# Nanobody variants against a DUF952 domain-containing protein

Target, from a Parvularculaceae bacterium: MTAIYKILSLADWRGALESGLVPPADIDRRDGFIHLSAEDQVLETARLHFAGREDLVAAEFCAEDFGDHLKWEASRGGALFPHLFAELRADKATLARRLVAADGGFEFGGDVE

Starting nanobody, numbered sequentially along the chain: QVQLQESGGGLVQAGSSLRLACAATGSSFSDYTMGWYRQAPGKQRGMVAIITPSGTTHYADSVKGRFTISRDNAKNTVYLQMNSLKPEDTATYYCHALNLERSTSASEPYSYWGQGTQVTVSS

A model of the two together, with the target as the first chain:
């Protein structure tokens, strides 16, 4: 299982659990696919694009569950990032964890129920 | 709500060409990421080609150089030009639409599928 992550607000995550669908972020809407992060990318993504936020969750998914809808494509710094060409269903998440501020960036916090 | 209708499938000999079309209903077609997927009996559905709203394309390795996806936003239609067809291209081909631009007021899904069109390539 290859872990990949969606960073979103706790409010959006709880709404997604109720509706069944993770809402696309602004960049997802602009690009026409859902941006995700690998495990070794998620904290830097949070630091670069979500600085100062106290309401963040990283929802974890299994890359293998998405089949050919998931493509690994070059992005920031030439590294490959997972891009999903389908809707992201909340019931595919394996867990969700808070992202908490630490040392000018983020670290993983406790599980979100 | 988006409805998708594929056309252009058929039975052809290896080496032939076919052009699939997928007509979409609904407004804002230019915002959709459109794709073609295929499924042979006993196989999982696999990506063939994708085209984003900006016109960026993605292809499965097995079809690169032979297949071309294109879109005509004025006609709400996406096409798949399939050249140099091989028996292993035999499958049901499905049109897929992903609309991430829809407003927050809708309860509609982001993803829509067509009913499929059969392509059979005989040797």
């Amino acid at each position: 299982m290859t872990a990949i992550y969606k960073i979103l607000s706790l409010a959006d995550w709880r709404g997604a659990l109720e509706s069944g669908l993770v809402p696309p972020a602004d960049i997802d809407r602009r690009d026409g696919f859902i941006h995700l992060s690998a495990e070794d990318q998620v904290l830097e993504t949070a630091r670069l694009h979500f600085a100062g936020r106290e309401d963040l969750v990283a929802a974890e998914f299994c890359a293998e569950d998405f089949g050919d809808h998931l493509k690994w494509e070059a992005s920031r710094g030439g590294a490959l990032f997972p891009h999903l060409f389908a809707e992201l269903r909340a019931d595919k998440a394996t867990l969700a964890r808070r992202l908490v501020a630490a040392d000018g960036g983020f670290e993983f916090g406790g599980d979100v129920e | 709500q988006v409805q998708l209708q594929e056309s252009g499938g058929g039975l052809v000999q290896a080496g032939s060409s076919l052009r699939l079309a997928c007509a979409a209903t609904g407004s804002s077609f230019s915002d959709y990421t459109m794709g073609w997927y295929r499924q042979a009996p006993g196989k999982q559905r696999g990506m063939v080609a994708i085209i984003t709203p900006s016109g960026t394309t993605h292809y499965a390795d097995s079809v690169k150089g032979r297949f071309t996806i294109s879109r005509d936003n004025a006609k709400n239609t996406v096409y798949l030009q399939m050249n140099s067809l091989k028996p292993e291209d035999t499958a049901t081909y499905y049109c897929h639409a992903l609309n991430l631009e829809r407003s927050t007021s809708a309860s509609e899904p982001y993803s829509y599928w067509g009913q499929g069109t059969q392509v059979t390539v005989s040797s």

All structures and binding outcomes here were computed predictions, not measurements.

## Pro53 to Tyr

Binder Pro53, in CDR2, grazed target Asp31 and Gly32. Checked in silico, Tyr looked like a binding downgrade. No reliable pose emerged, perhaps because the bulky ring crowded the target. The starting design remained the parent sequence, the best so far and the base for further substitutions.

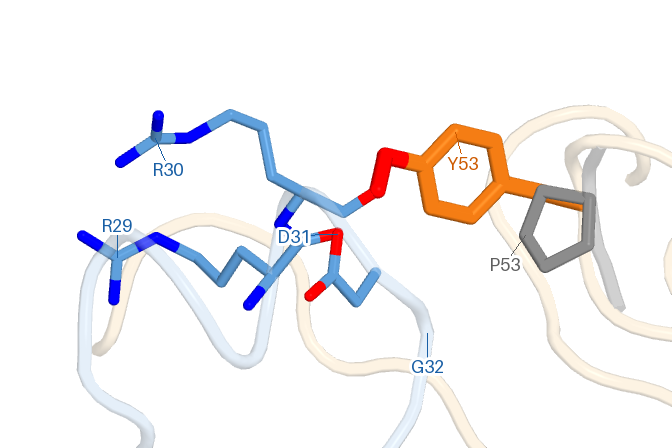
Pro53 to Tyr near target Asp31 and Gly32, with the old side chain gray, the new one orange and target residues blue. Throughout, dashed lines are the polar contacts of just the one model drawn; the discussion ignores those that don't recur across predictions.

## Tyr59 to Pro and Leu98 to Arg

Binder Tyr59 (CDR2) brushed target Lys71, while Leu98 (CDR3) packed against target Phe85 and Ala86. The predicted binding call was a large loss. The variant could not be placed confidently; either a backbone-distorting proline or a charge on a nonpolar patch could have been responsible.

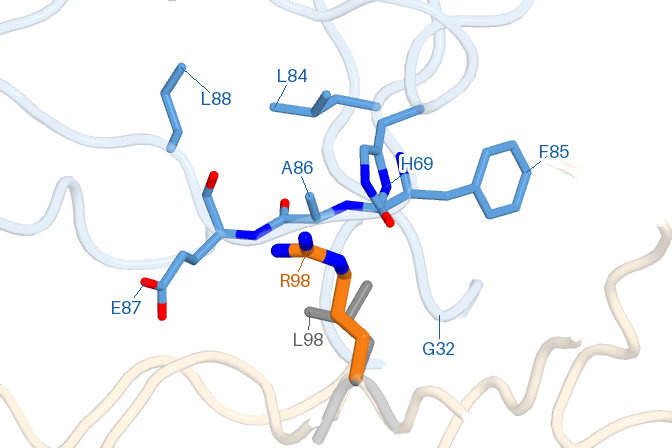
Leu98 to Arg, overlaid on the parent pose near target Phe85 and Ala86.

## Ile50 to Thr and Leu100 to Tyr

Binder Ile50 (CDR2) rested on target Phe85, and Leu100 (CDR3) nestled among target Pro24, Asp28, Arg29, Gly32, Phe33 and Ile34. Predicted binding suffered badly, leaving the pose uncertain. Thr offered less nonpolar surface and Tyr may have overfilled its pocket, but their effects were not separated.

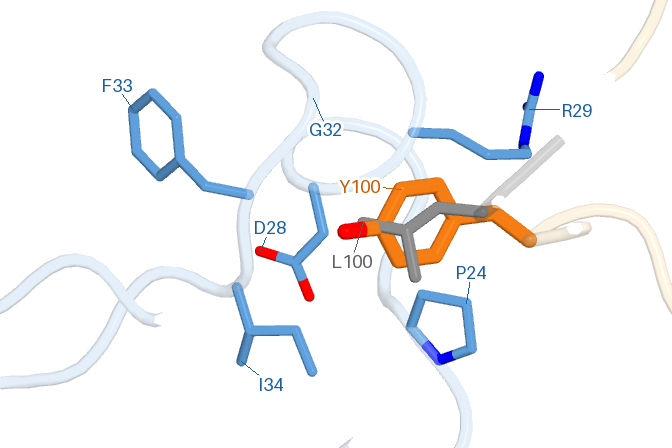
Leu100 to Tyr among target Pro24, Arg29, Phe33 and Ile34.

## Gly55 to Asp and Pro109 to Ser

Binder Gly55 (CDR2) had no consistent contact, and Pro109 (CDR3) skimmed target Leu21 and Glu87. Placed in the parent sequence, the pair left modelled binding about where it was. Asp55 stayed disengaged, while Ser109 hydrogen-bonded to Glu87. Binder Tyr110 gained backbone partners in target Val22 and Leu88 and took over from Leu100 against target Ile34. These additions brought no evident benefit, and neither substitution was kept.

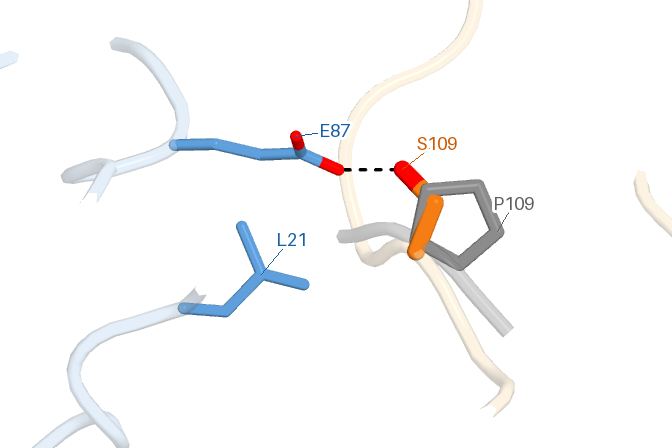
Pro109 to Ser beside target Leu21 and Glu87.

## Leu98 to Phe

Binder Leu98 lay against target Phe85 and Ala86. The Phe variant's predicted affinity sank far below that of the parent sequence, and no dependable pose formed. Hydrophobicity alone was apparently insufficient, and the rigid ring probably did not fit.

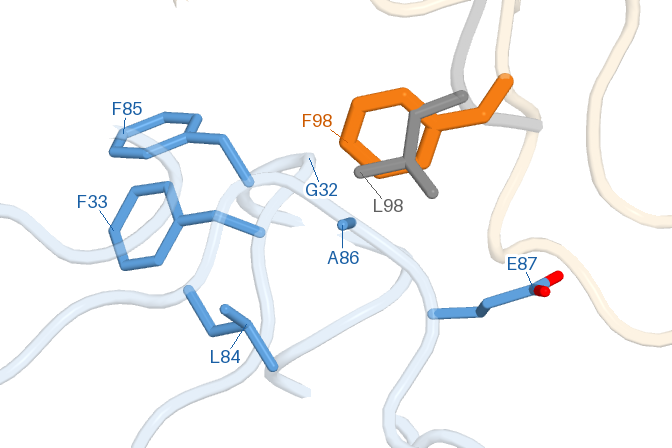
Leu98 to Phe near target Phe85 and Ala86.

## Thr33 to Gln and Leu98 to Ile

Binder Thr33 (CDR1) hydrogen-bonded to the backbone of target Gly32, and Leu98 covered target Phe85 and Ala86. In silico, the pair looked like a major downgrade, with no settled binding mode. Gln may have overreached the hydrogen bond, or Ile's earlier branch point may have spoiled the packing.

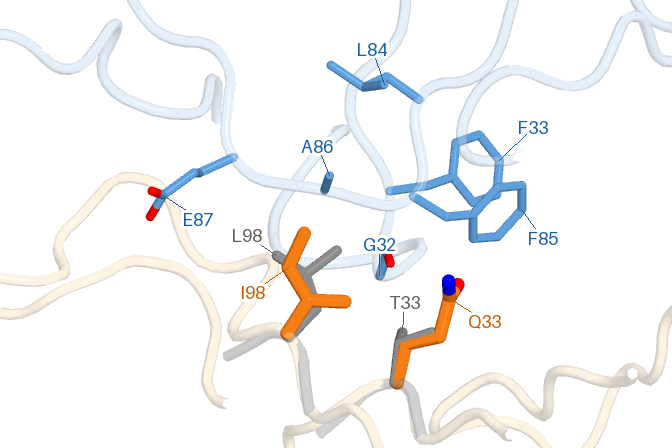
Thr33 to Gln and Leu98 to Ile, overlaid on the parent pose near target Gly32, Phe85 and Ala86.

## Tyr59 to Asn and Ser111 to Pro

Binder Tyr59 lightly contacted target Lys71, while Ser111 (CDR3) leaned on target Glu87 and hydrogen-bonded to it through its own backbone. The computed call was a binding loss, without a trustworthy pose. Proline lacks an amide hydrogen and restricts the backbone, which may have disturbed the loop, though Asn59 could also have contributed.

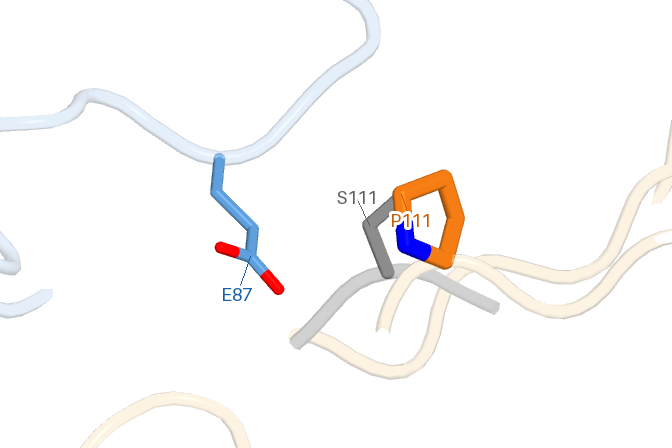
Ser111 to Pro beside target Glu87.

## Thr33 to Ile

Binder Thr33 bonded to the backbone of target Gly32. With Ile, predicted binding suffered severely and the placement became unreliable. Ile kept the branched shape but added bulk and removed the hydroxyl, suggesting that this site needed a small hydrogen-bonding side chain.

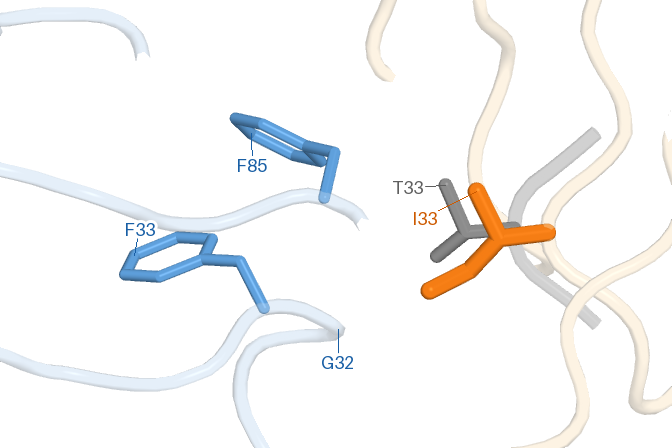
Thr33 to Ile near target Gly32, Phe33 and Phe85.

## Pro109 to Asp

Binder Pro109 sat at the edge of target Leu21 and Glu87. Asp left modelled binding essentially unchanged and was not retained. It made no lasting contact, and binder Ser111 lost its hold on Glu87. In possible compensation, binder His58 packed against target Glu73 and the Tyr59 backbone bonded to target Lys71.

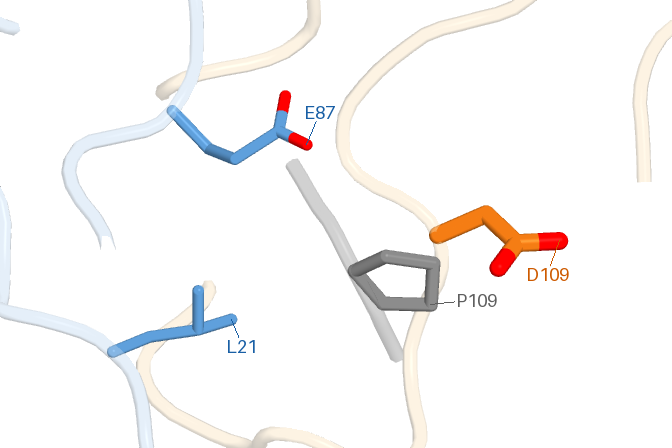
Pro109 to Asp near target Leu21 and Glu87.

## Leu98 to Lys

Binder Leu98 made nonpolar contact with target Phe85 and Ala86. The Lys variant's expected affinity fell far below that of the parent sequence, and its pose was unresolved. Burying a charge was probably costly; together, the replacements suggested a need for both leucine's shape and its hydrophobicity.

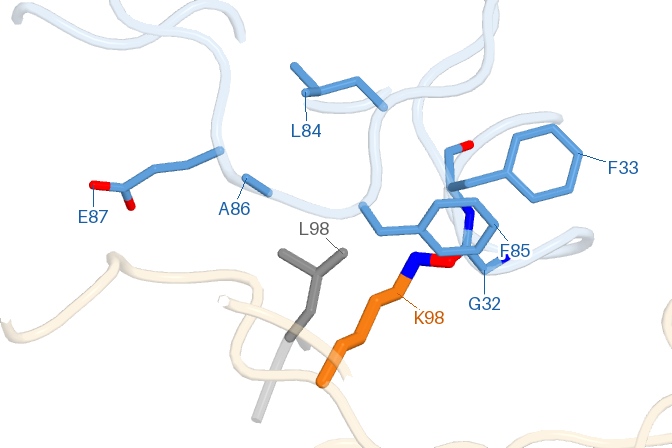
Leu98 to Lys near target Phe85 and Ala86.

## Thr52 to Glu and Glu108 to Ser

Binder Thr52 (CDR2) just reached target Asp31 and Phe85, and Glu108 (CDR3) grazed target Leu21. Computationally, this looked like a steep downgrade, with no convincing pose. Such faint contacts explained little, although Asp31 might have repelled Glu52.

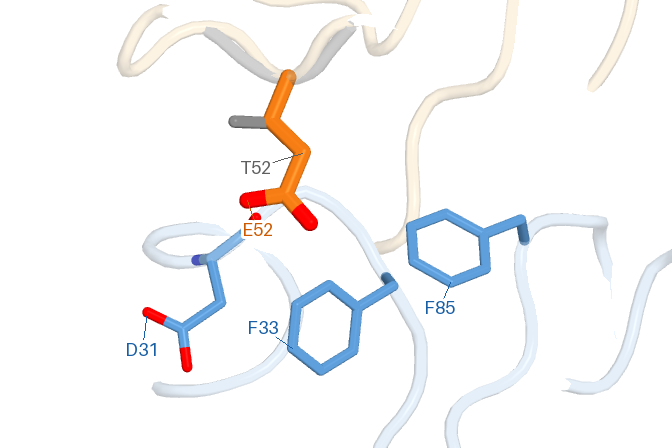
Thr52 to Glu, overlaid on the parent pose near target Asp31 and Phe85.

## Ser111 to Ala

Binder Ser111 held target Glu87 through packing and a backbone hydrogen bond. The predicted binding call for Ala was a gain, and this variant became the parent sequence. Both interactions survived, so the hydroxyl appeared dispensable. Binder His58 lost its packing against target Lys71, and the contacts did not explain the improvement.

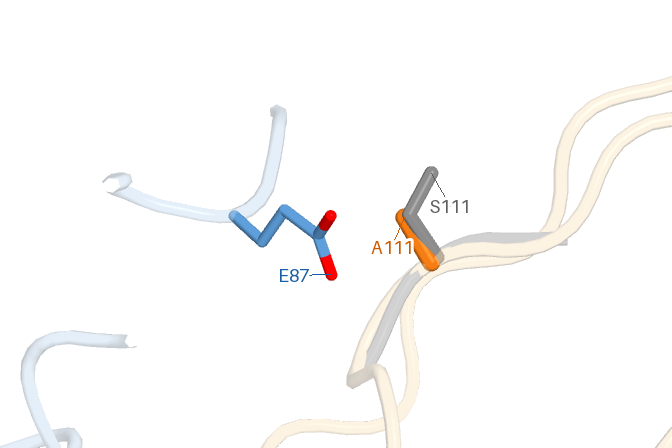
Ser111 to Ala beside target Glu87.

## Leu100 to Gly

In the new parent sequence, binder Leu100 filled the pocket lined by target Pro24, Asp28, Arg29, Gly32 and Phe33. With Gly, predicted binding suffered heavily and no credible pose remained. Removing the side chain presumably emptied the pocket and loosened CDR3.

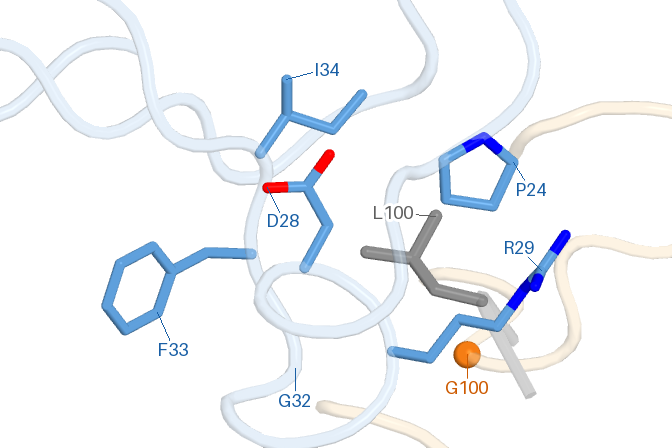
Leu100 to Gly, overlaid on the parent pose among target Pro24, Asp28, Arg29, Gly32 and Phe33.

## Thr33 to Ser and Pro53 to Ile

Binder Thr33 bonded to the target's Gly32 backbone and now also packed against its Phe85, while Pro53 brushed Gly32. The pair shifted modelled binding unfavorably. Ser33 kept the hydrogen bond, and Ile53 packed against target Asp31 and Gly32. Binder Ser33 and His58 both lost Phe85, although Thr52 gained it and His58 packed against target Glu73. Threonine's methyl may have mattered, but Ile53 could equally have caused the decline.

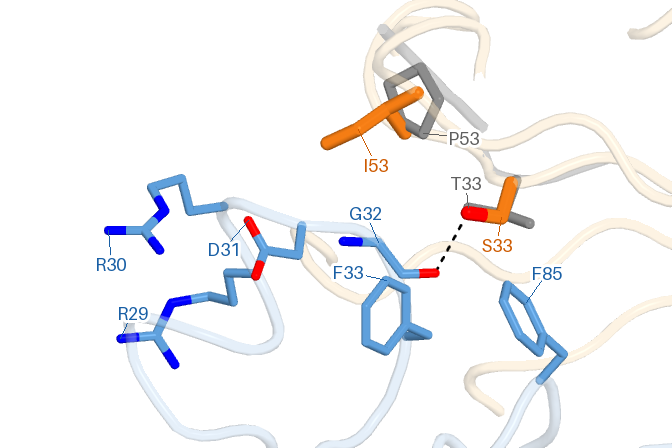
Thr33 to Ser and Pro53 to Ile near target Asp31, Gly32 and Phe85.

## Ile50 to Leu and Arg102 to Val

Binder Ile50 pressed against target Phe85, whereas Arg102 (CDR3) had no stable partner. The variant's predicted affinity rose above that of the parent sequence, and both substitutions were carried forward. Leu50 maintained the Phe85 contact, and Val102 packed against target Pro24. Either a better fit on the aromatic ring or the added nonpolar contact could have helped.

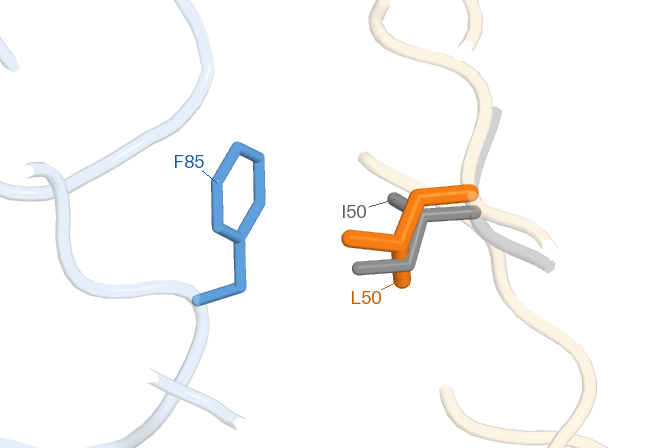
Ile50 to Leu beside target Phe85.

## Glu101 to Val and Pro109 to Ser

Binder Glu101 (CDR3) lay along target Arg29, and Pro109 only skirted target Leu21 and Glu87. In silico, the pair looked like a large binding upgrade, and both were kept. Val101 still packed against Arg29, suggesting that a negative charge was unnecessary, and Ser109 hydrogen-bonded to Glu87. Binder Thr104 also reached Leu21, and the Glu108 backbone bonded to target Arg89. CDR3 may have seated more fully. Ser109 had appeared earlier in a neutral pair on a different parent sequence, so neither substitution could be credited alone.

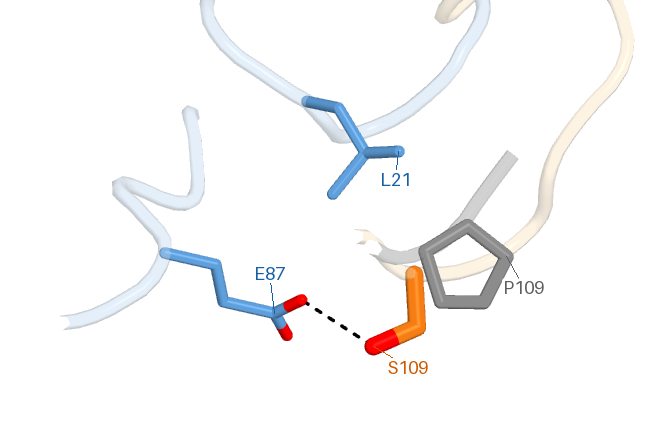
Pro109 to Ser beside target Leu21 and Glu87.

## What the predictions favored

The best design combined Ile50 to Leu, Glu101 to Val, Arg102 to Val, Pro109 to Ser and Ser111 to Ala. It had a confidently modelled interface and was predicted to bind far better than the start.

Final sequence: QVQLQESGGGLVQAGSSLRLACAATGSSFSDYTMGWYRQAPGKQRGMVALITPSGTTHYADSVKGRFTISRDNAKNTVYLQMNSLKPEDTATYYCHALNLVVSTSASESYAYWGQGTQVTVSS

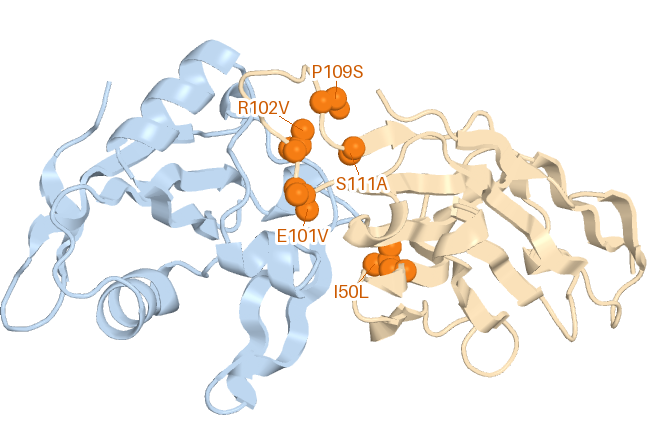
The final complex, with the target pale blue, the binder pale orange and the side chains that differ from the start as orange spheres.

The predictions favored closely fitting aliphatic side chains at the center: binder Leu98 against target Phe85 and Ala86, Leu100 in the pocket between target Pro24 and Ile34, and Leu50 on Phe85. Binder Thr33 supplied a small hydroxyl-bearing side chain for the target's Gly32 backbone.

Further along CDR3, the favored design placed valines at 101 and 102 against target Arg29 and Pro24, with Ser109, Tyr110 and a small Ala111 around target Glu87. Binder Tyr37, Met47, His58, His96 and Trp113 covered target Asp68, His69, Lys71 and Glu73, but were never varied.

The predictions argued against charge or aromatic bulk at binder position 98, Gly at 100, Ile at 33 and Tyr at 53. Thr50, Glu52, Tyr100, Pro111 and replacements of Tyr59 also warranted caution, though each appeared only in a pair.